The target was a ribosomal RNA adenine methylase transferase N-terminal domain-containing protein from Chloroflexota, possibly just one domain of it. The site was a largely hydrophobic surface formed by strands near the C-terminus and their adjoining loops.

Target sequence: MTKEIISNEKTIVVELGAGTGDITKSIINRGILPENLILVEINEDFCKILKQRFPKAQIYCEDAKTFFNKRIFNGKKINYIVSGLPFVAMSKAQKMEICELSFDNLSKNGVFFQITYFIKCSFPVEIINKKNLMKRLIGFTLLNVPPAFIWSIARRN

The starting design, a 67-residue minibinder: EPKSGYTPAQAARRLALIRWVFREPRKIFRELIAEADGGHRRDLERLLPYFKRESAAYIDAFVEANQ

Here is the predicted structure of the unmutated complex.
């Protein structure tokens, strides 16, 4: 996952469903400046942990839909979205809306990374077809069991 | 004394679960390779042997820790 991120001082990374920050730590270790990292997490207890662990990151304690509707980027596009959202447990309507909003806010060359604990991609096929996207399994991690699989979803260019 | 903190029975049960969890992705990797095109197929063909090696190493490390 982090191998596919091209980082510089202007790179904006949004993590959806950041949890307690295990993936967040990996993002920072890859060289993303914490001040360019935006963490979105609905659980208030996890957000307290995130604020303690990553004090330089921007942390939004809310659902992803509410976050995207704030339009905090003033027309500037997100370079990378990293999603730990449990799409397999979400309604089809919920995940389609979040994925639509995500691509509305991604740059033309931006990439959406979905992390799943089942190897098949959980990103909605309907959005892939509608927006003519490409999905690729790009990696996995075995730090714990079950393994995590990383899918990249991007516009065909 | 086991270094992992598991009893022999706990370690055996955990090992069986680990082996089971790694089996399904290997099958699905092959299905994904059969369906993929172009560069994605090539990437998957590199990833599958790597997954096999890393999962085997994980199992070996678990077994060693529980000797």
């Amino acid at each position: 996952m982090t191998k596919e991120i091209i980082s510089n001082e202007k790179t904006i990374v949004v993590e959806l469903g950041a949890g307690t920050g295990d993936i967040t730590k990996s993002i920072i270790n890859r060289g993303i400046l914490p001040e360019n990292l935006i963490l979105v997490e609905i659980n208030e207890d996890f957000c307290k942990i995130l604020k303690q662990r990553f004090p330089k990151a921007q942390i939004y304690c809310e659902d992803a839909k509410t976050f995207f509707n704030k339009r905090i980027f003033n027309g500037k596009k997100i370079n990378y979205i990293v999603s730990g959202l449990p799409f397999v447990a979400m309604s089809k309507a919920q995940k389609m809306e979040i994925c639509e909003l995500s691509f509305d806010n991604l740059s033309k060359n931006g990439v959406f990374f979905q992390i799943t604990y089942f190897i098949k991609c959980s990103f909605p096929v309907e959005i892939i077809n509608k927006k003519n996207l490409m999905k690729r399994l790009i990696g996995f991690t075995l730090l714990n069991v079950p393994p995590a699989f990383i899918w990249s979803i991007a516009r065909r260019n | 004394e086991p270094k992992s903190g598991y009893t022999p029975a706990q370690a055996a049960r955990r090992l069986a679960l680990i082996r089971w969890v790694f089996r399904e992705p290997r099958k699905i990797f092959r299905e994904l390779i059969a369906e993929a095109d172009g560069g994605h197929r090539r990437d998957l063909e590199r990833l599958l042997p790597y997954f096999k090696r890393e999962s085997a190493a994980y199992i070996d490390a678990f077994v060693e820790a529980n000797q």

The binder presented two helices to this surface. Helix 1 faced the target's I119, F149 and the loop from L142 to P147, while helix 2 followed its strand from R136 to F140. All structures and binding changes described here were computed, and none was measured.

The first step combined H40Y and Y50R, and with both installed the binder was predicted to be far superior. On helix 2, Y40 kept the histidine's contact with target R136 and its hydrogen bond to the L137 backbone, but left W151. R50 lay against target F140, as the tyrosine had, and added a hydrogen bond to its backbone. That bond may have helped, though the mutations were not tested separately. The gain came despite R50 sitting near the target's positively charged K3, and despite binder D43 losing its salt bridge to R136. Both mutations were carried forward.

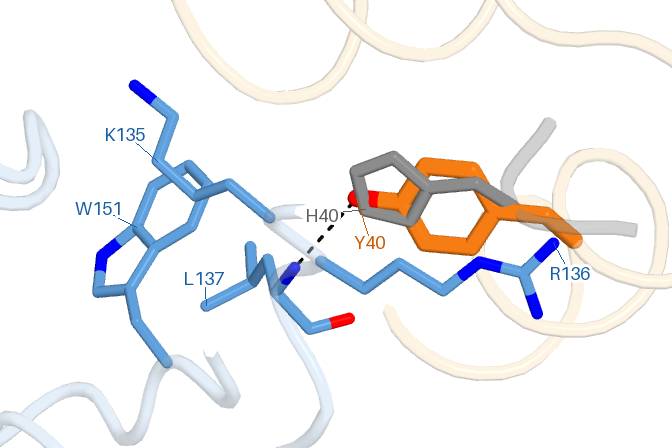
H40Y beside target K135, R136, L137 and W151, with the old side chain gray, the new one orange and target residues blue. The close-ups each come from a single predicted structure, whose polar contacts are dashed; the text goes by what most predictions agree on, which may be fewer bonds.

The next step was L17Y, and all told the variant was expected to bind more strongly. The leucine, on helix 1, had made no steady contact, whereas the tyrosine reached target V145. The longer aromatic side chain probably covered more of that hydrophobic loop. It joined the best design so far.

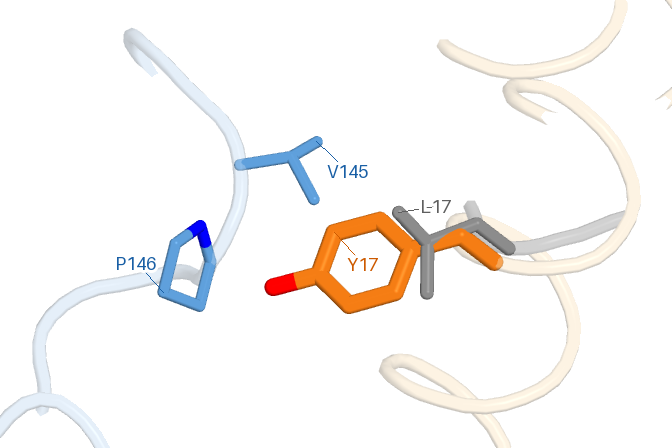
L17Y beside target V145 and P146.

The binder bearing L47M was predicted to perform like the best design so far. On helix 2, the leucine rested on target I138, G139 and F140, and methionine extended this to L137. However, binder R50 lost its backbone hydrogen bond and F51 lost touch with target P147, so gains and losses may have cancelled. Leucine stayed.

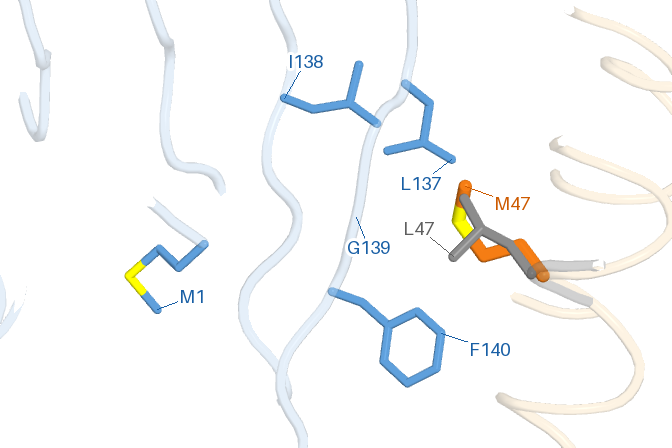
L47M with target M1 and L137 through F140.

Modelled binding by the Y40L variant trailed that of the best design so far. Leucine still touched target R136 and picked up W151, but the hydrogen bond to the L137 backbone disappeared, and binder L32 and L44 also lost contact with L137. Histidine and tyrosine had both made that bond, suggesting that a ring with a polar group helped secure this end of the interface. Y40 was retained.

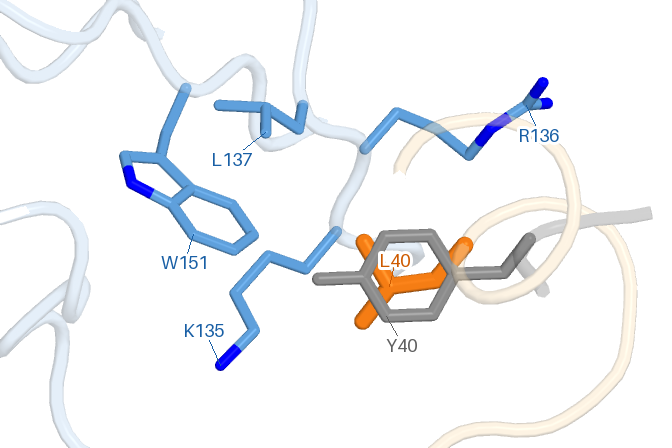
Y40L near target K135, R136, L137 and W151, with the old binder laid onto the new pose.

With F22A and F51N installed, the binder was predicted to be far inferior. F22 on helix 1 had met target L142, V145 and P147, and F51 on helix 2 had sat among F140, L142, P147 and F149. The variant could not be placed reliably, so its contacts were unknown. Removing both rings presumably stripped the hydrophobic centre of the interface, but this step could not apportion the damage. Neither mutation was kept.

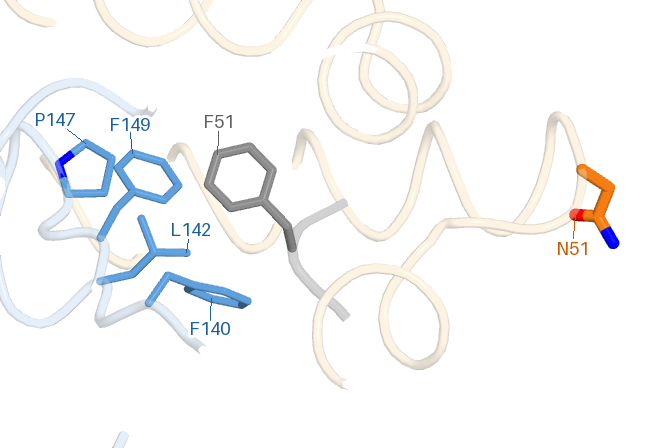
F51N among target F140, L142, P147 and F149, with the variant laid onto the earlier design's pose.

F51D came next, alone, and the variant was computed to bind far more weakly. Again no trustworthy pose emerged. Aspartate is short and charged, so it probably could neither fill the space left by the ring nor pay for shedding its water among nonpolar target side chains. F51 stayed.

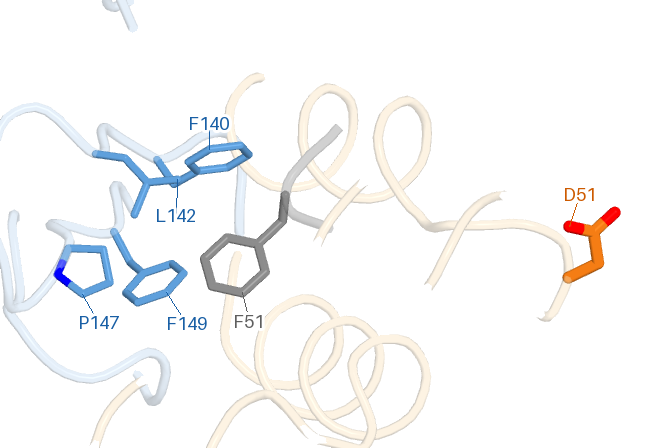
F51D among target F140, L142, P147 and F149, with the variant superposed on the earlier design's pose.

The binder bearing I28V matched the best design so far in predicted binding. The isoleucine, on helix 1, had leaned on target I119, and valine kept that contact while also meeting K120. One methyl group evidently mattered little here, and the mutation was not adopted.

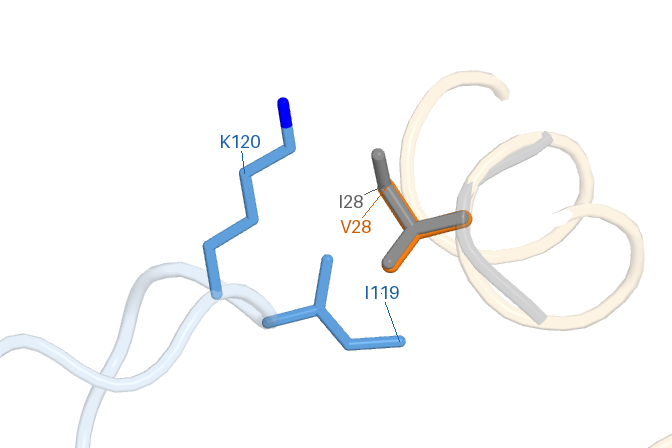
I28V beside target I119 and K120.

Predicted binding by the L32V variant fell behind that of the best design so far. Valine touched the same target residues from helix 1, L137 and W151, but contacts lapsed elsewhere: binder V21 with target P146, F29 with I119, and L47 with I138. A shorter, beta-branched side chain, less comfortable in a helix, may have changed how the binder was seated. L32 remained.

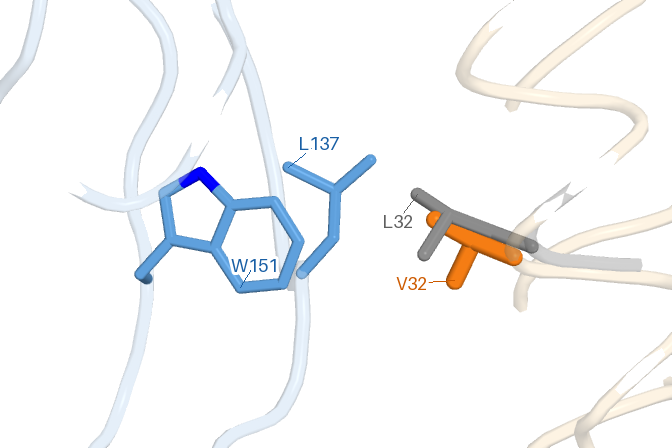
L32V beside target L137 and W151.

With F29L installed, the design was expected to be an equivalent binder. The phenylalanine, on helix 1, had spanned target I119 and L137, while leucine reached only L137. A smaller hydrophobic residue seemed sufficient, but it offered no advantage and F29 was kept.

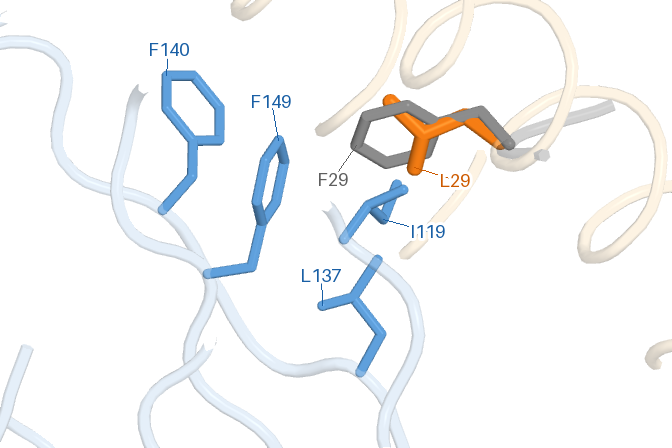
F29L with target I119, L137, F140 and F149.

The following step was F51W, and overall the variant was modelled to bind about as well as the best design so far. Tryptophan met target F140, L142, P147 and F149, just as phenylalanine had, with a few contacts shifting elsewhere. The patch apparently had room for a larger aromatic ring without rewarding it. Phenylalanine stayed.

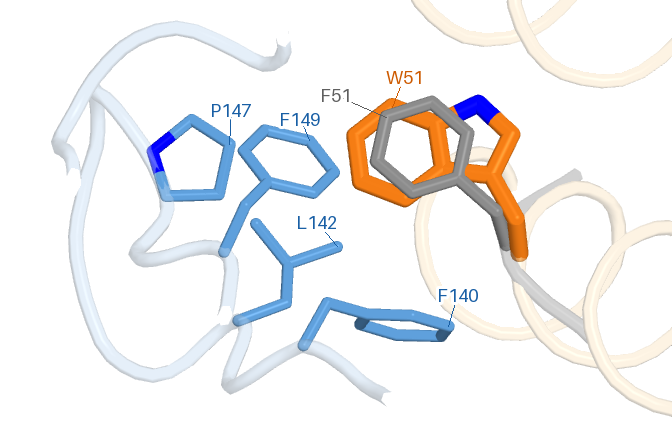
F51W among target F140, L142, P147 and F149.

The binder bearing F51E was predicted to underperform the best design so far by a wide margin. Of the ring's target partners, glutamate retained only F140, and binder I18 and V21 also came away from target V145. Set beside aspartate and tryptophan, this suggested that the position needed nonpolar bulk, which a longer acid could not supply. The mutation was dropped.

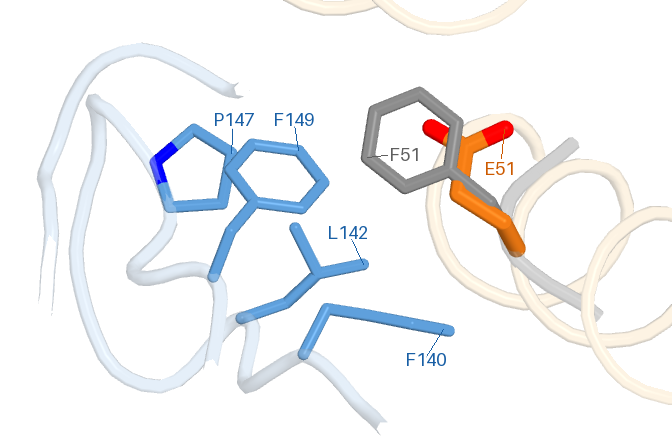
F51E among target F140, L142, P147 and F149.

Computed binding by the L32M variant resembled that of the best design so far. Methionine preserved the leucine's contacts with target L137 and W151 and added I119. Given the valine result, the position seemed to need at least leucine's reach, with little to gain beyond it. L32 was left in place.

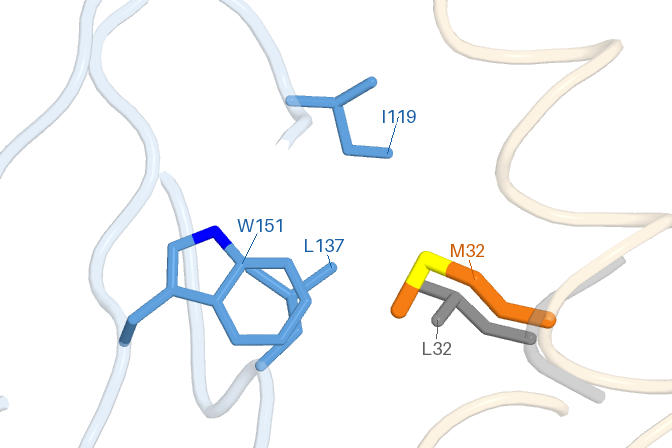
L32M with target I119, L137 and W151.

With P25V and I28G installed in helix 1, the binder was predicted to be superior. Valine lay against target F149 as proline had, while glycine only grazed I119, on which the isoleucine had rested. Elsewhere, binder R14 gained a hydrogen bond to the target's V145 backbone, F29 reached F140 and L32 reached I119, although contacts with target P147 and I138 were lost. Replacing proline restores a backbone NH, and removing a side chain makes room, so the helix may have settled differently. Neither mutation could be credited alone, and both were carried forward.

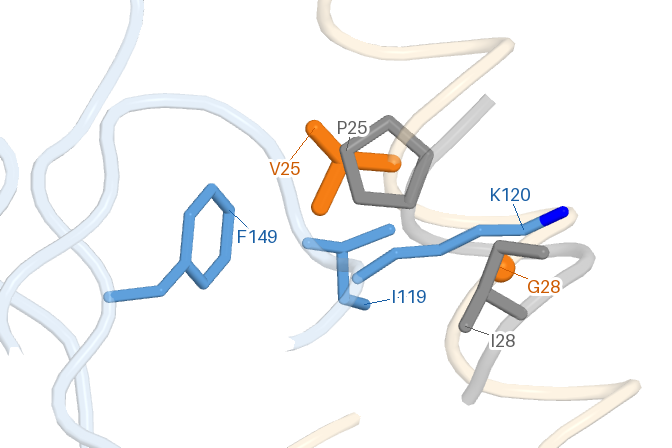
P25V and I28G with target I119, K120 and F149.

The next step paired L44I with R50E on helix 2, and on balance the variant was expected to bind more weakly. Isoleucine lost the leucine's hold on target L137, as did binder F29 and L32. Glutamate still touched target F140 and removed the like-charge pairing with K3, but the backbone hydrogen bond was gone. Either loss might have outweighed the more suitable charge. The pair was set aside.

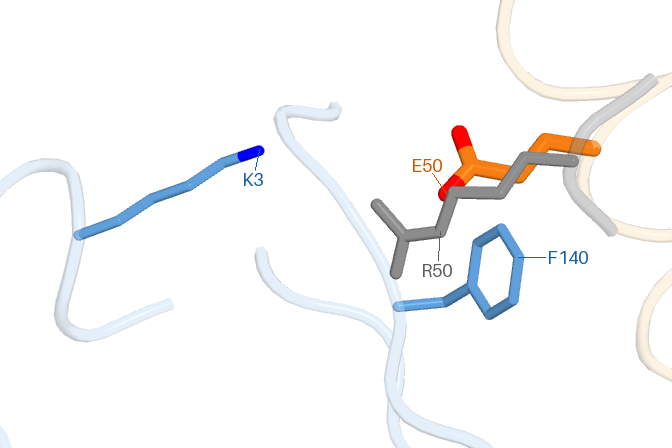
R50E beside target K3 and F140.

The binder bearing E1N and Y6L performed, by prediction, like the best design so far. Both positions lay in the binder's N-terminal loop. E1 had only brushed target L143, and Y6 and both replacements made no steady contact, which probably explained the indifference. Neither was adopted.

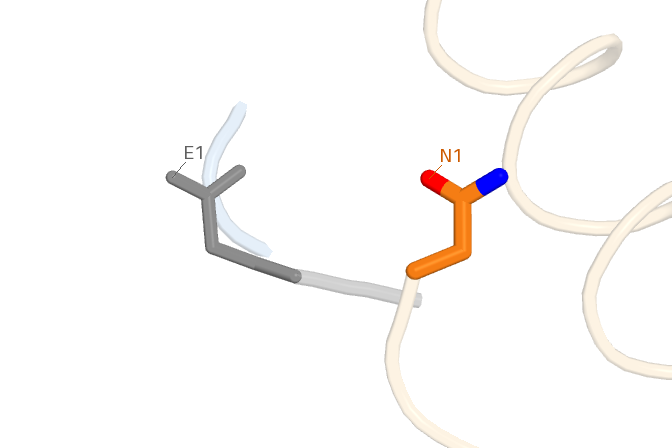
E1N, with the old binder laid onto the new pose and no target residue close enough to draw.

Modelled binding by the variant with L47K and F51Y trailed that of the best design so far. Lysine touched target I138 in place of the leucine's G139 and F140, while tyrosine kept the phenylalanine's contacts with F140 and L142. Binder R50 lost its hydrogen bond to target F140, and E54 lost contact with that residue. Added polarity plausibly loosened helix 2 there, but the effects of the charge and the hydroxyl could not be separated. Both mutations were dropped.

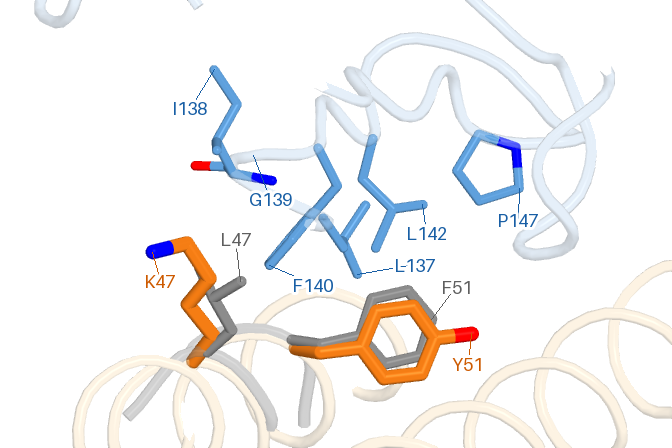
L47K and F51Y with target L137 through F140, L142 and P147.

With E1Q and S55K installed, the design was predicted to be an equivalent binder. Glutamine gave up the glutamate's glancing contact with target L143, and lysine on helix 2 merely skimmed L142, as serine had. Both positions appeared peripheral, and neither mutation was kept.

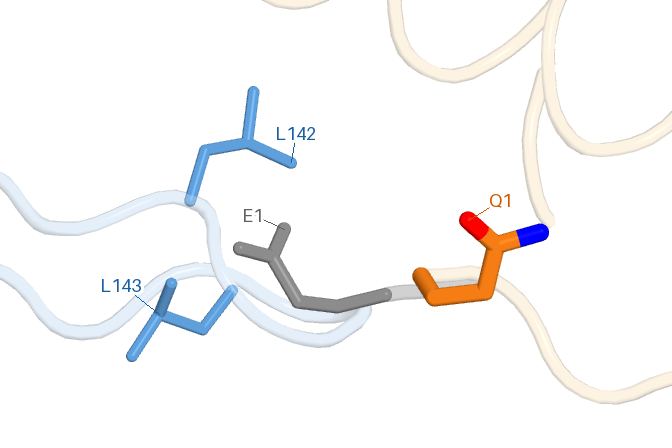
E1Q near target L142 and L143.

V25F and Y58K came together, and all told the variant was computed to bind far more weakly. Where valine had met only target F149, phenylalanine also reached F118, I119 and P147. On helix 2, lysine kept the tyrosine's contact with target V145 but exchanged its packing against L142 for hydrogen bonds to the L142 and L143 backbone. Binder Y17 lost contact with V145. The generally richer contacts did not explain so large a drop; crowding at position 25 or partial burial of the lysine's charge might have contributed. Neither was adopted.

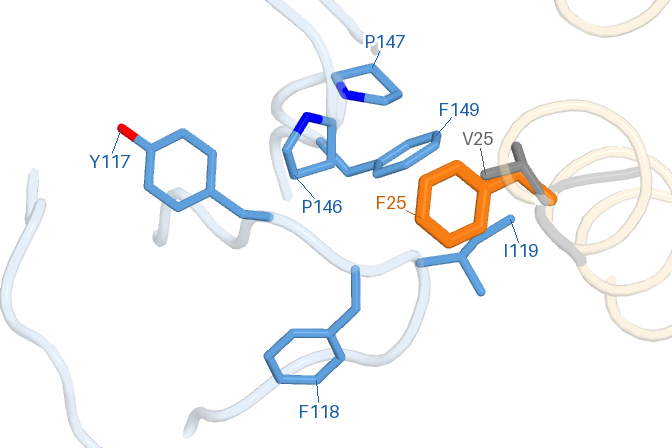
V25F with target Y117, F118, I119, P146, P147 and F149.

The best design overall therefore carried L17Y, P25V, I28G, H40Y and Y50R. It was predicted to bind far better than the start, with a confidently modelled interface.

Final sequence: EPKSGYTPAQAARRLAYIRWVFREVRKGFRELIAEADGGYRRDLERLLPRFKRESAAYIDAFVEANQ

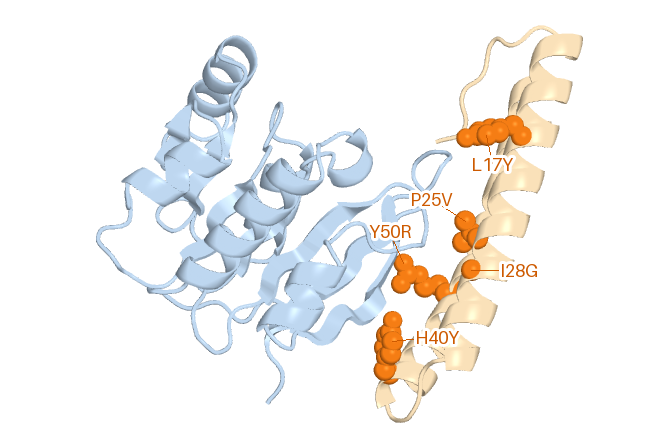
The final complex, with the target pale blue, the binder pale orange and side chains that differ from the start as orange spheres.

The predictions favored a broad hydrophobic face supported by hydrogen bonds to the target's backbone. The clearest preference was for a large nonpolar ring at binder position 51, phenylalanine or tryptophan, against target F140 and L142. Binder Y17, I18, V21, F22 and Y58 covered the target's V145 loop, with tyrosine preferred to leucine at 17. Around target L137, leucine or methionine served at 32 and phenylalanine or leucine at 29, alongside L44. Further along the strand, leucine or methionine suited 47. Binder R14, Y40 and R50 supplied the backbone hydrogen bonds, and valine at 25 with glycine at 28 was favored as a pair.

The things to avoid were an acid at 51 above all, then valine at 32 and leucine at 40. The predictions also disfavored F22A with F51N, V25F with Y58K, L44I with R50E, and L47K with F51Y, each judged only as a pair. Changes in the binder's N-terminal loop and at 55 made little difference, and extra contacts alone did not ensure stronger predicted binding.